A tyrosine on one helix of a bacterial DUF2096 domain-containing protein marks the middle of the site studied here, with acidic residues to one side and a mostly hydrophobic patch to the other. The binder is a nanobody, and each round compares a variant with the template, the best design so far. Every structure and outcome here is computed, and none is measured.

Target sequence: MTTTEKKSSYELLEKYGACWTVLTAMEVDLMKKGVLIPTAILKELEVAHIKISSGCFSTCETHCSLSKIEGGLISIATKYGDDYLEHWYELLGQAMQGKVDLEKISNIPLLKPVETSCSFLECVC

Starting nanobody: EVQLVESGGGLVQPGGSLTLSCAASGFPVFFSAMAWYRQAPGKKRELVAGIKPDGRTEYMDSVKGRFTISRDNAKNSVYLQMNSLRAEDTAVYYCARDRGYRVRPDRVDHWGQGTLVTVSS

Co-folded model of the target and the binder:
């Protein structure tokens, strides 16, 4: 993996950390509504946290974890209507642009990857 | 950097089929509404098909039952399967990313380069 590829991968992982924070806020909001979040989604949130914070996993691995989390949460959240979904997807878009205001999501710390030179694992999605 | 790269366009006879592909990089396709638009010579660019993050799809009336939009999250790609092609389907087809949850032309923030589909005898 070249130095340029490592830098691009780290930049994408940093944005994925912001996305993880948004998805965690969404999960918390659903729990406040009385929704029981399946254990599989909660475990995948933990898996994604580890993948992002360690900095040693490929963006493909993190991408696959985020897909599972997003798919699980959105299947639950569709019953709350399009305006509710629009709110969360606007925040995900802002996170991918580096423009999310995480203080408005409140008490969830921004997840940032550690910059490292470890080997990335092959994607197994 | 966000990139959308279309492929699969070409020349096909009426009644034929083509599959258009859109390979996305720099963002997960499941975080955005994605769409295919087309523009024929002398006409305005028009929405052909869209897919929301939750997987719900929409189509312009003239392509319903003939075209199918789909998304492969693992390959970070969007597809347009075009069947029963007609001469009026001749156009440059564009992959597009919407900023928000819904497909809205005024909210598209990235366009692909376009791929030409020609339906002719």
């Amino acid at each position: 993996m070249t130095t340029t590829e490592k830098k691009s991968s780290y930049e994408l992982l940093e944005k994925y950390g912001a996305c993880w924070t948004v998805l965690t806020a969404m999960e918390v909001d659903l729990m406040k509504k009385g929704v029981l979040i399946p254990t599989a989604i909660l475990k995948e949130l933990e898996v994604a946290h580890i993948k992002i914070s360690s900095g040693c996993f490929s963006t493909c691995e993190t991408h696959c974890s985020l897909s599972k989390i997003e798919g699980g949460l959105i299947s639950i959240a569709t019953k709350y209507g399009d305006d509710y979904l629009e709110h969360w997807y606007e925040l995900l878009g802002q996170a991918m642009q580096g423009k999310v205001d995480l203080e408005k999501i409140s008490n969830i710390p921004l997840l940032k990857p550690v910059e490292t030179s470890c080997s990335f694992l092959e994607c197994v999605c | 950097e966000v990139q959308l790269v279309e492929s699969g366009g070409g020349l096909v006879q009426p009644g034929g089929s083509l599959t258009l592909s859109c390979a996305a990089s720099g963002f997960p396709v499941f975080f955005s509404a994605m769409a295919w638009y087309r523009q024929a010579p002398g006409k305005k660019r028009e929405l052909v098909a869209g897919i929301k993050p939750d997987g719900r799809t929409e189509y312009m009336d003239s392509v319903k039952g003939r075209f199918t939009i789909s998304r492969d999250n693992a390959k970070n790609s969007v597809y347009l399967q075009m069947n029963s092609l007609r001469a009026e389907d001749t156009a440059v087809y564009y992959c597009a990313r919407d900023r928000g949850y819904r497909v809205r032309p005024d909210r598209v923030d990235h366009w692909g380069q376009g791929t030409l589909v020609t339906v002719s005898s």

Numbering runs sequentially along each chain and follows no antibody scheme. The central tyrosine is target Y89. The nanobody's CDR1 loop covers the patch around target L66, L92 and M96, while CDR2 and CDR3 reach target D82, D83 and E86. All substitutions are in the binder.

What happens with P to V at position 28, D to T at 54, Y to N at 101 and R to K at 102? P28 rests on target Y16 and M96, D54 on I74, and Y101 on D82, L85, E86 and Y89, while R102 pairs with target D83. The set is predicted to be harmful. No reliable binding pose emerges, perhaps because the broad Y101 ring is gone, though the four changes cannot be separated.

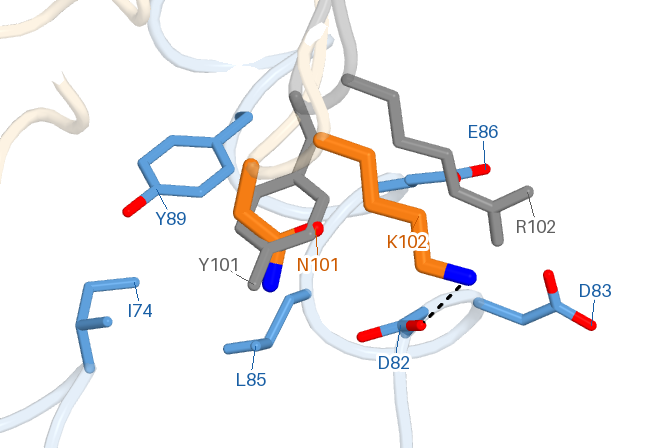
Y to N at 101 and R to K at 102 near target D82, D83, E86 and Y89, with old side chains gray, new ones orange and target residues blue. Only one of the repeated predictions is pictured each time, with dashes for its possible hydrogen bonds; only those that persist from model to model count as bonds in the text.

How about G to E at position 26, G to R at 100, Y to L at 101 and D to R at 109? Apart from Y101, these only graze the target: G26 at L12 and M96, G100 at E86, and D109 at Q97. The result is a predicted loss. The nanobody cannot be placed with confidence, and replacing Y101 is again one possible cause.

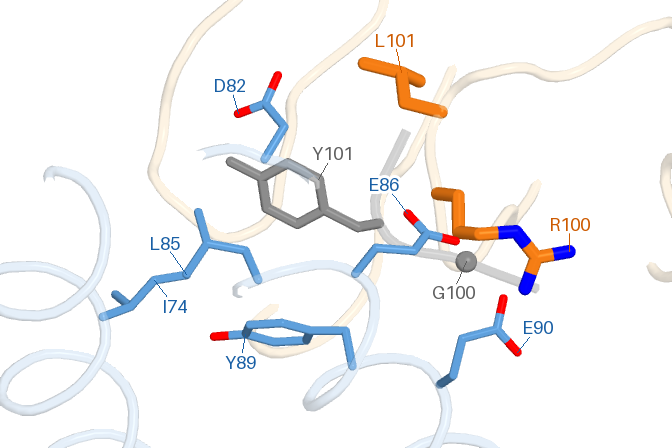
Y to L at 101 and G to R at 100, laid onto the earlier pose beside target E86, Y89 and E90.

Does F to Y at position 27 matter? The phenylalanine only brushes target M96. The added hydroxyl is predicted to be helpful, and this variant becomes the template. Y27 now sits against M96, and binder F31 gains contact with target L23, suggesting that CDR1 settles more snugly.

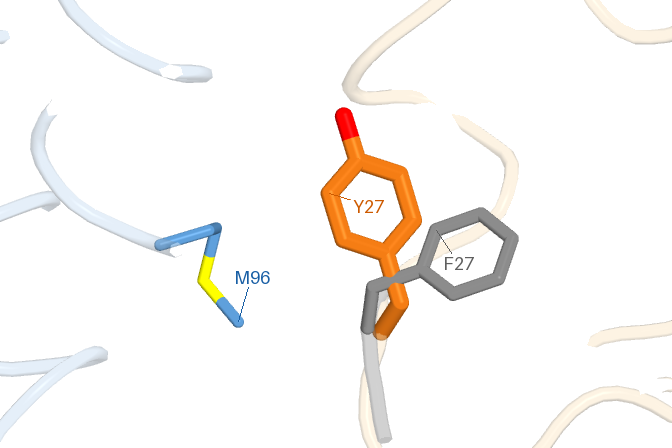
F to Y at 27 beside target M96.

What does R to F at position 99 do? The arginine makes glancing contact with target Y89 and G93. This round brings a large predicted loss. There is no dependable pose, so contacts cannot explain it.

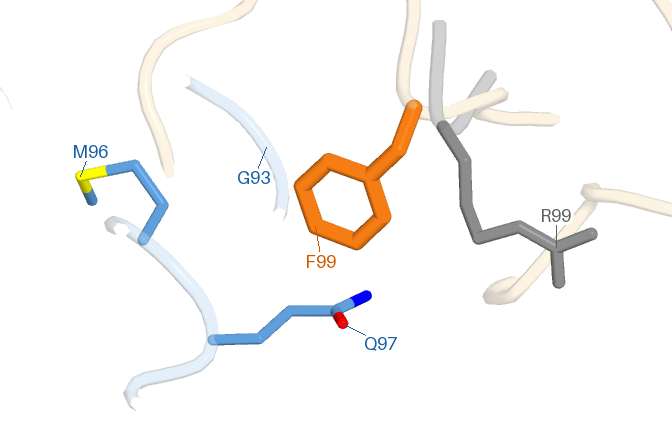
R to F at 99 near target G93, M96 and Q97.

And F to D at position 30? This ring lies across target H63, L66, S67 and E70. The substitution is predicted to be harmful. D30 hydrogen-bonds to H63 and S67 but puts a negative charge near E70. Binder F31 also loses target L23 and M96, and binder N73 loses its backbone hydrogen bond to H63. Repulsion and lost packing probably outweigh the new bonds.

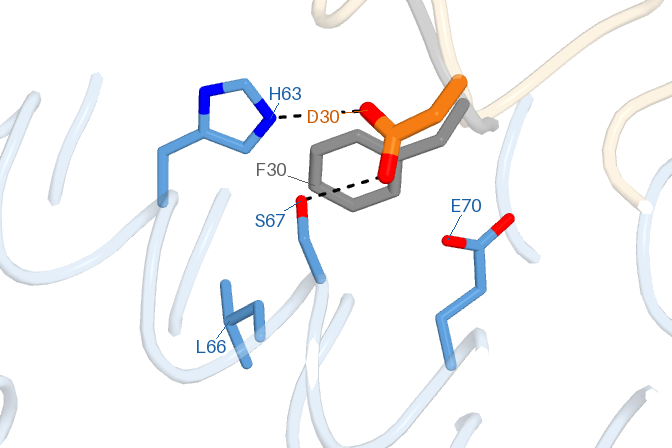
F to D at 30 with target H63, L66, S67 and E70.

What follows from R to H at position 107? In the template, the arginine forms salt bridges with target E86 and E90. The change is predicted to be harmless but brings no gain, so R107 stays. The histidine makes no lasting contact, which suggests those bridges add little, as is common when charges are exposed to water.

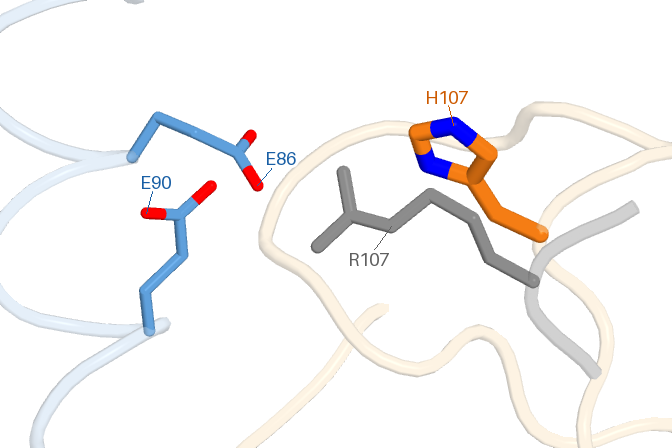
R to H at 107 near target E86 and E90.

What if K to R at position 52 accompanies R to F at 99? K52 forms a salt bridge with target D82, and R99 skims target Y89 and G93. The pair gives a large predicted gain and enters the template. R52 keeps the bridge, while F99 lies against target E90 and G93, and binder R107 lets go of target E86. Glycine has no side chain, so G93 plausibly leaves room for a ring on the helix. Yet F99 alone was a large predicted loss, and the contacts do not reveal why R52 changes that.

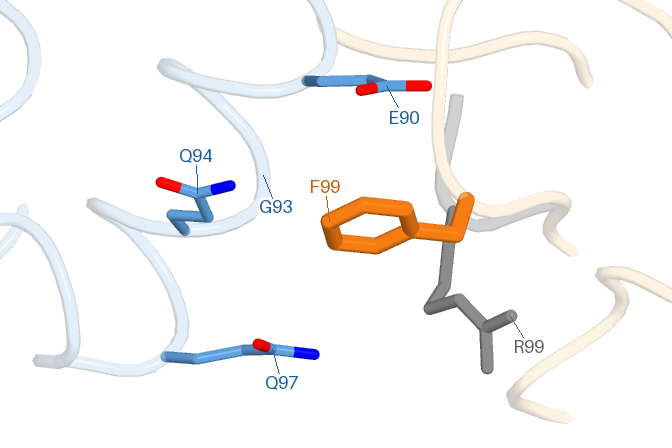
R to F at 99 with target E90, G93, Q94 and Q97.

How does the design take Y to L at position 27, P to K at 53, R to N at 102 and R to H at 104? Y27 touches target M96, P53 touches Y89, and R102 engages D82, D83 and E86, while R104 has no regular partner. The combination is predicted to be very harmful. No convincing pose remains, possibly because lysine crowds Y89 or asparagine cannot replace the R102 salt bridges.

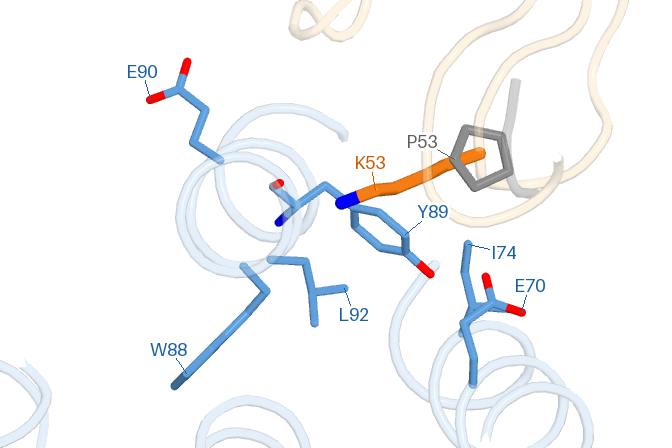
P to K at 53, laid onto the earlier pose near target E70, I74, Y89 and L92.

What comes of S to F at position 32? The serine just reaches target Y89. The answer is a large predicted loss. F32 meets target G93 and M96, but binder Y27 loses M96, binder F31 loses target L66, and binder D54 loses target I74. In this template, the new ring seems to displace other parts of the interface.

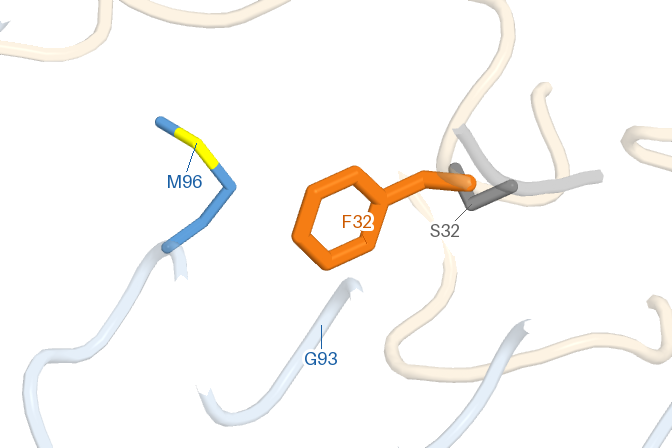
S to F at 32 beside target G93 and M96.

What about S to D at position 32, R to L at 56, F to L at 99 and R to Y at 102? S32 grazes target Y89, R56 pairs with D82, F99 covers E90 and G93, and R102 bridges to D83 and E86. Together they are predicted to be very harmful. The pose becomes uncertain, and removing two positive charges while adding a negative one probably suits this acidic surface poorly.

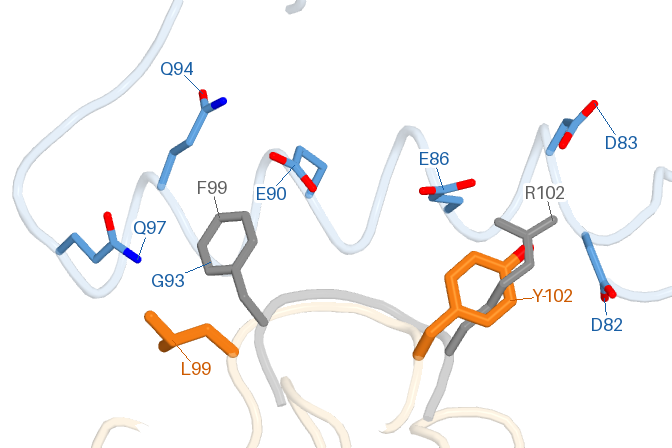
R to Y at 102 and F to L at 99 with target D83, E86, E90 and G93.

Where do F to Y at position 31, G to A at 100, R to A at 102 and R to Y at 107 lead? F31 nestles among target C19, L23, L66, E70, L92 and M96. G100 skims target E86, Y89 and E90, and the arginines pair with D83, E86 and E90. A large predicted loss follows, with no trustworthy pose. Burying a hydroxyl in the mostly hydrophobic pocket could be costly, as could losing the salt bridges.

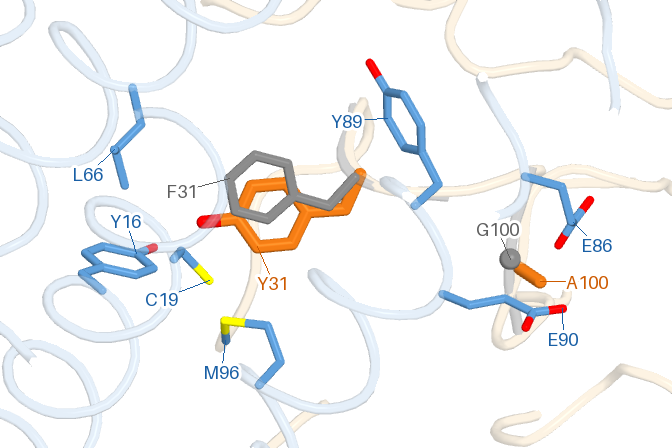
F to Y at 31 and G to A at 100, laid onto the earlier pose near target C19, L66, Y89 and M96.

How do Y to F at position 27, S to H at 32, D to N at 54 and F to Y at 99 fare? Y27 contacts target M96, S32 brushes Y89, D54 meets I74 and T78, and F99 covers E90 and G93. The set is predicted to be very harmful. Most of these changes are chemically modest, and without a reliable pose the cause stays unclear.

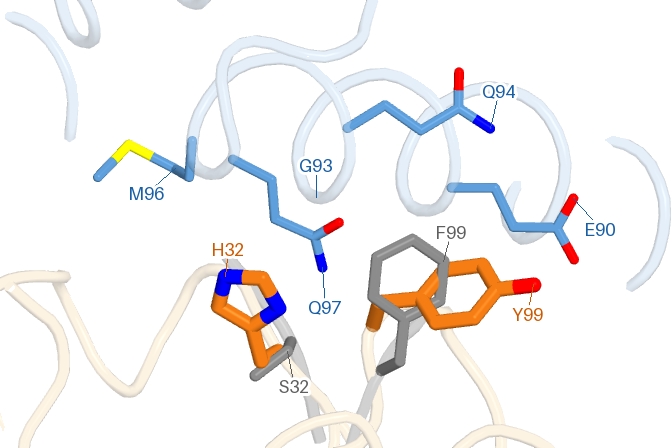
F to Y at 99 and S to H at 32 near target E90, G93 and M96.

What is the effect of P to W at position 28, P to L at 53, F to H at 99 and Y to H at 101? The prolines rest on target Y16, M96 and Y89, and the two rings line the target helix from D82 to G93. The predicted loss is large. No clear pose is found, perhaps because the prolines help shape their loops and histidines offer less hydrophobic surface.

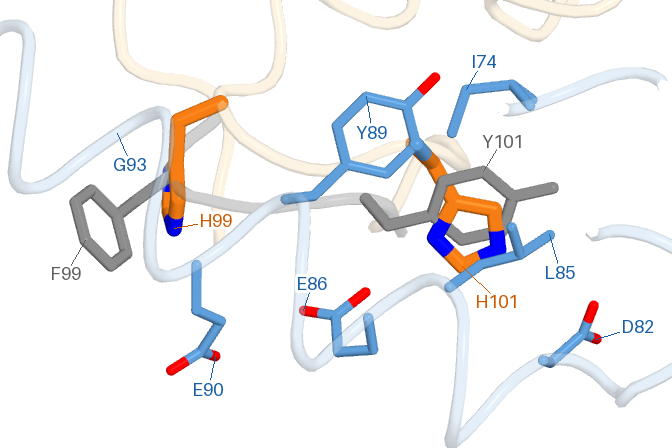
Y to H at 101 and F to H at 99 with target D82, E86, Y89 and G93.

What happens with S to G at position 32, E to K at 58, F to Y at 99 and Y to F at 101? S32 grazes target Y89, E58 has no stable contact, F99 covers E90 and G93, and Y101 spans D82, L85, E86 and Y89. This round is predicted to be harmful. Contacts at positions 32, 58 and 101 are unchanged, but Y99 trades target E90 for M96, and binder D54 comes close to the like-charged target D82. Either shift might contribute.

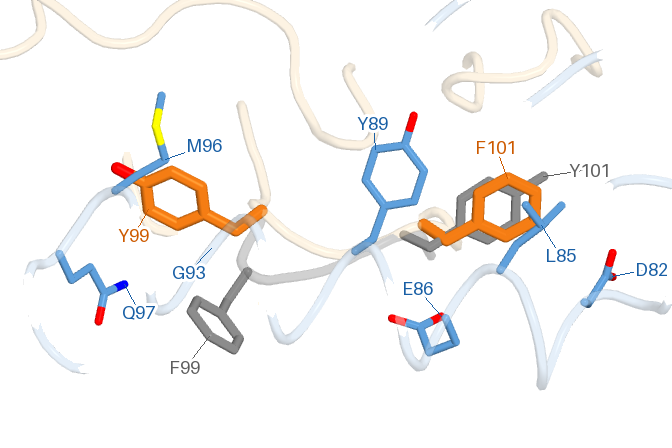
Y to F at 101 and F to Y at 99 with target D82, Y89, G93 and M96.

And Y to F at position 27, S to F at 32, R to K at 52 and D to N at 98? Y27 leans on target M96, S32 brushes Y89, R52 pairs with D82, and D98 has no consistent contact. The combination is a predicted gain and becomes the template. F32 settles on target G93 and M96, F27 only grazes Y16 and M96, K52 keeps the bridge, and N98 stays off the target. F32 was predicted to be very harmful alone, so perhaps F27 makes room for it or the neutral N98 alters CDR3. No variant separates these ideas.

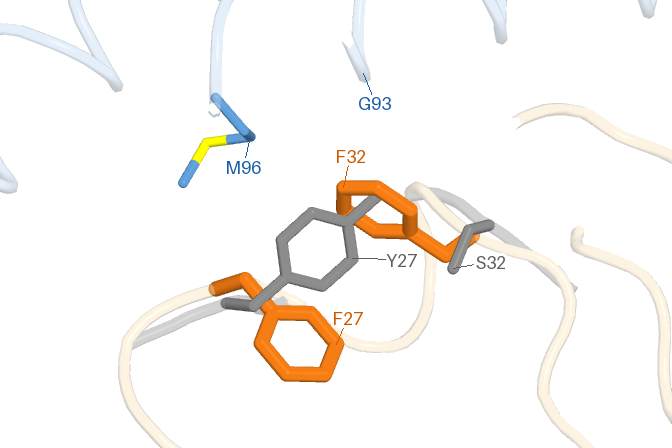
S to F at 32 and Y to F at 27 beside target G93 and M96.

What do V to L at position 29, F to G at 32, K to N at 52 and F to Y at 99 bring? V29 has no steady partner, F32 covers target G93 and M96, K52 pairs with D82, and F99 now spans E90, G93, Q94 and Q97. They bring a large predicted loss. L29 reaches target Y16 and H63, but its neighbour F30 loses target H63, L66 and S67. G32 merely skims Y89, N52 makes no bridge, and Y99 retains only G93, so the interface seems to give up much more than it gains.

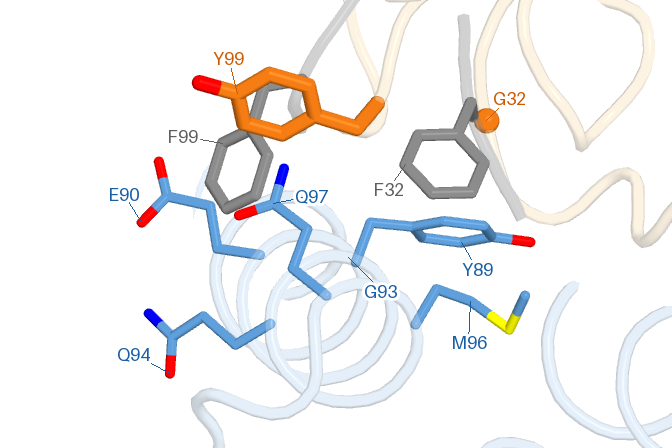
F to Y at 99 and F to G at 32 near target Y89, E90, G93 and M96.

How about F to N at position 30, F to V at 32, P to V at 53 and R to N at 56? F30 lies across target H63, L66, S67 and E70, F32 covers G93 and M96, P53 meets Y89, and R56 pairs with D82. These substitutions are predicted to be very harmful. The nanobody has no well-defined placement, plausibly because two rings and a salt bridge disappear together.

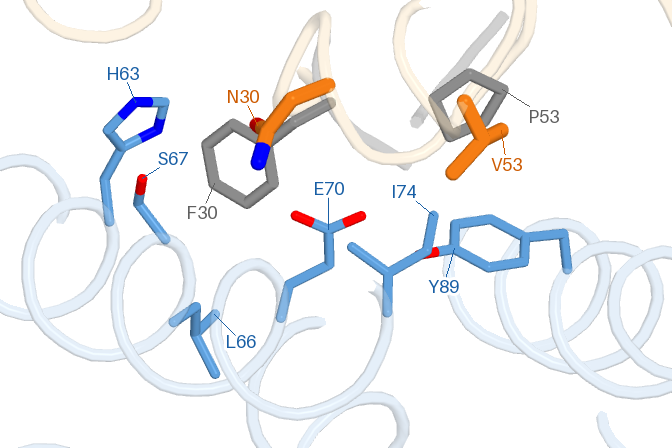
F to N at 30 and P to V at 53, laid onto the earlier pose near target H63, S67, E70 and Y89.

What results from G to L at position 26 and R to Y at 102? G26 grazes target L12 and M96, while R102 rests on D82 and bridges to D83 and E86. The pair is predicted to be harmless, with no gain, so the template stands. L26 remains peripheral. Y102 lies against D82 and E86 and hydrogen-bonds to D83, and binder Y101 gains a hydrogen bond to D82, which may offset the lost bridges.

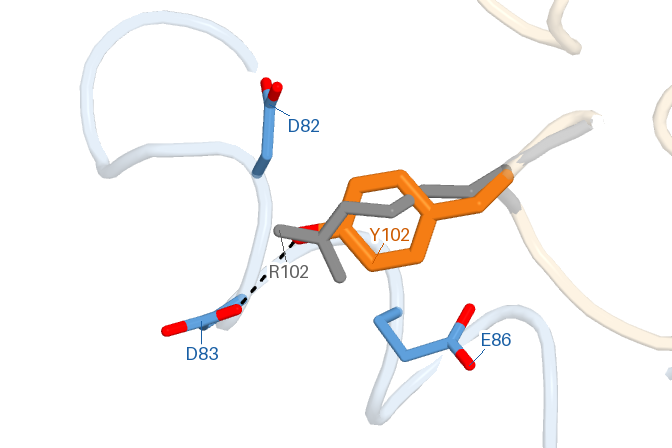
R to Y at 102 with target D82, D83 and E86.

The best design overall is that standing template, a large predicted gain over the start with a confidently modelled interface. It carries S to F at position 32, D to N at 98 and R to F at 99, with positions 27 and 52 back at their starting residues.

Final nanobody: EVQLVESGGGLVQPGGSLTLSCAASGFPVFFFAMAWYRQAPGKKRELVAGIKPDGRTEYMDSVKGRFTISRDNAKNSVYLQMNSLRAEDTAVYYCARNFGYRVRPDRVDHWGQGTLVTVSS

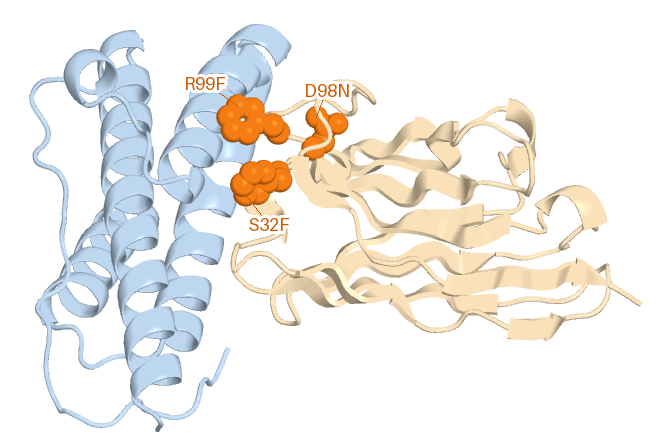
The whole final complex, with the target pale blue, the binder pale orange and side chains that differ from the start as orange spheres.

Against this target, the predictions favor aromatic rings laid along the helices: binder F30 across target H63 to E70, F31 in the hydrophobic pocket, F32 and F99 around target G93, and Y101 beside target L85 and Y89. The rings at 32 and 99 depend on context, since each is a large predicted loss when introduced alone. The best designs also keep binder P28 and P53 as compact packing residues, and positive side chains at 52 and 56 facing target D82.

There is more freedom at binder 107, where histidine is tolerated, and at 26 and 102, where leucine and tyrosine are tolerated together. The predictions disfavor an acid at 30, next to target E70. They also go against every variant with tyrosine at 99 or a smaller residue at 101, though those substitutions always come with others and cannot take the blame alone.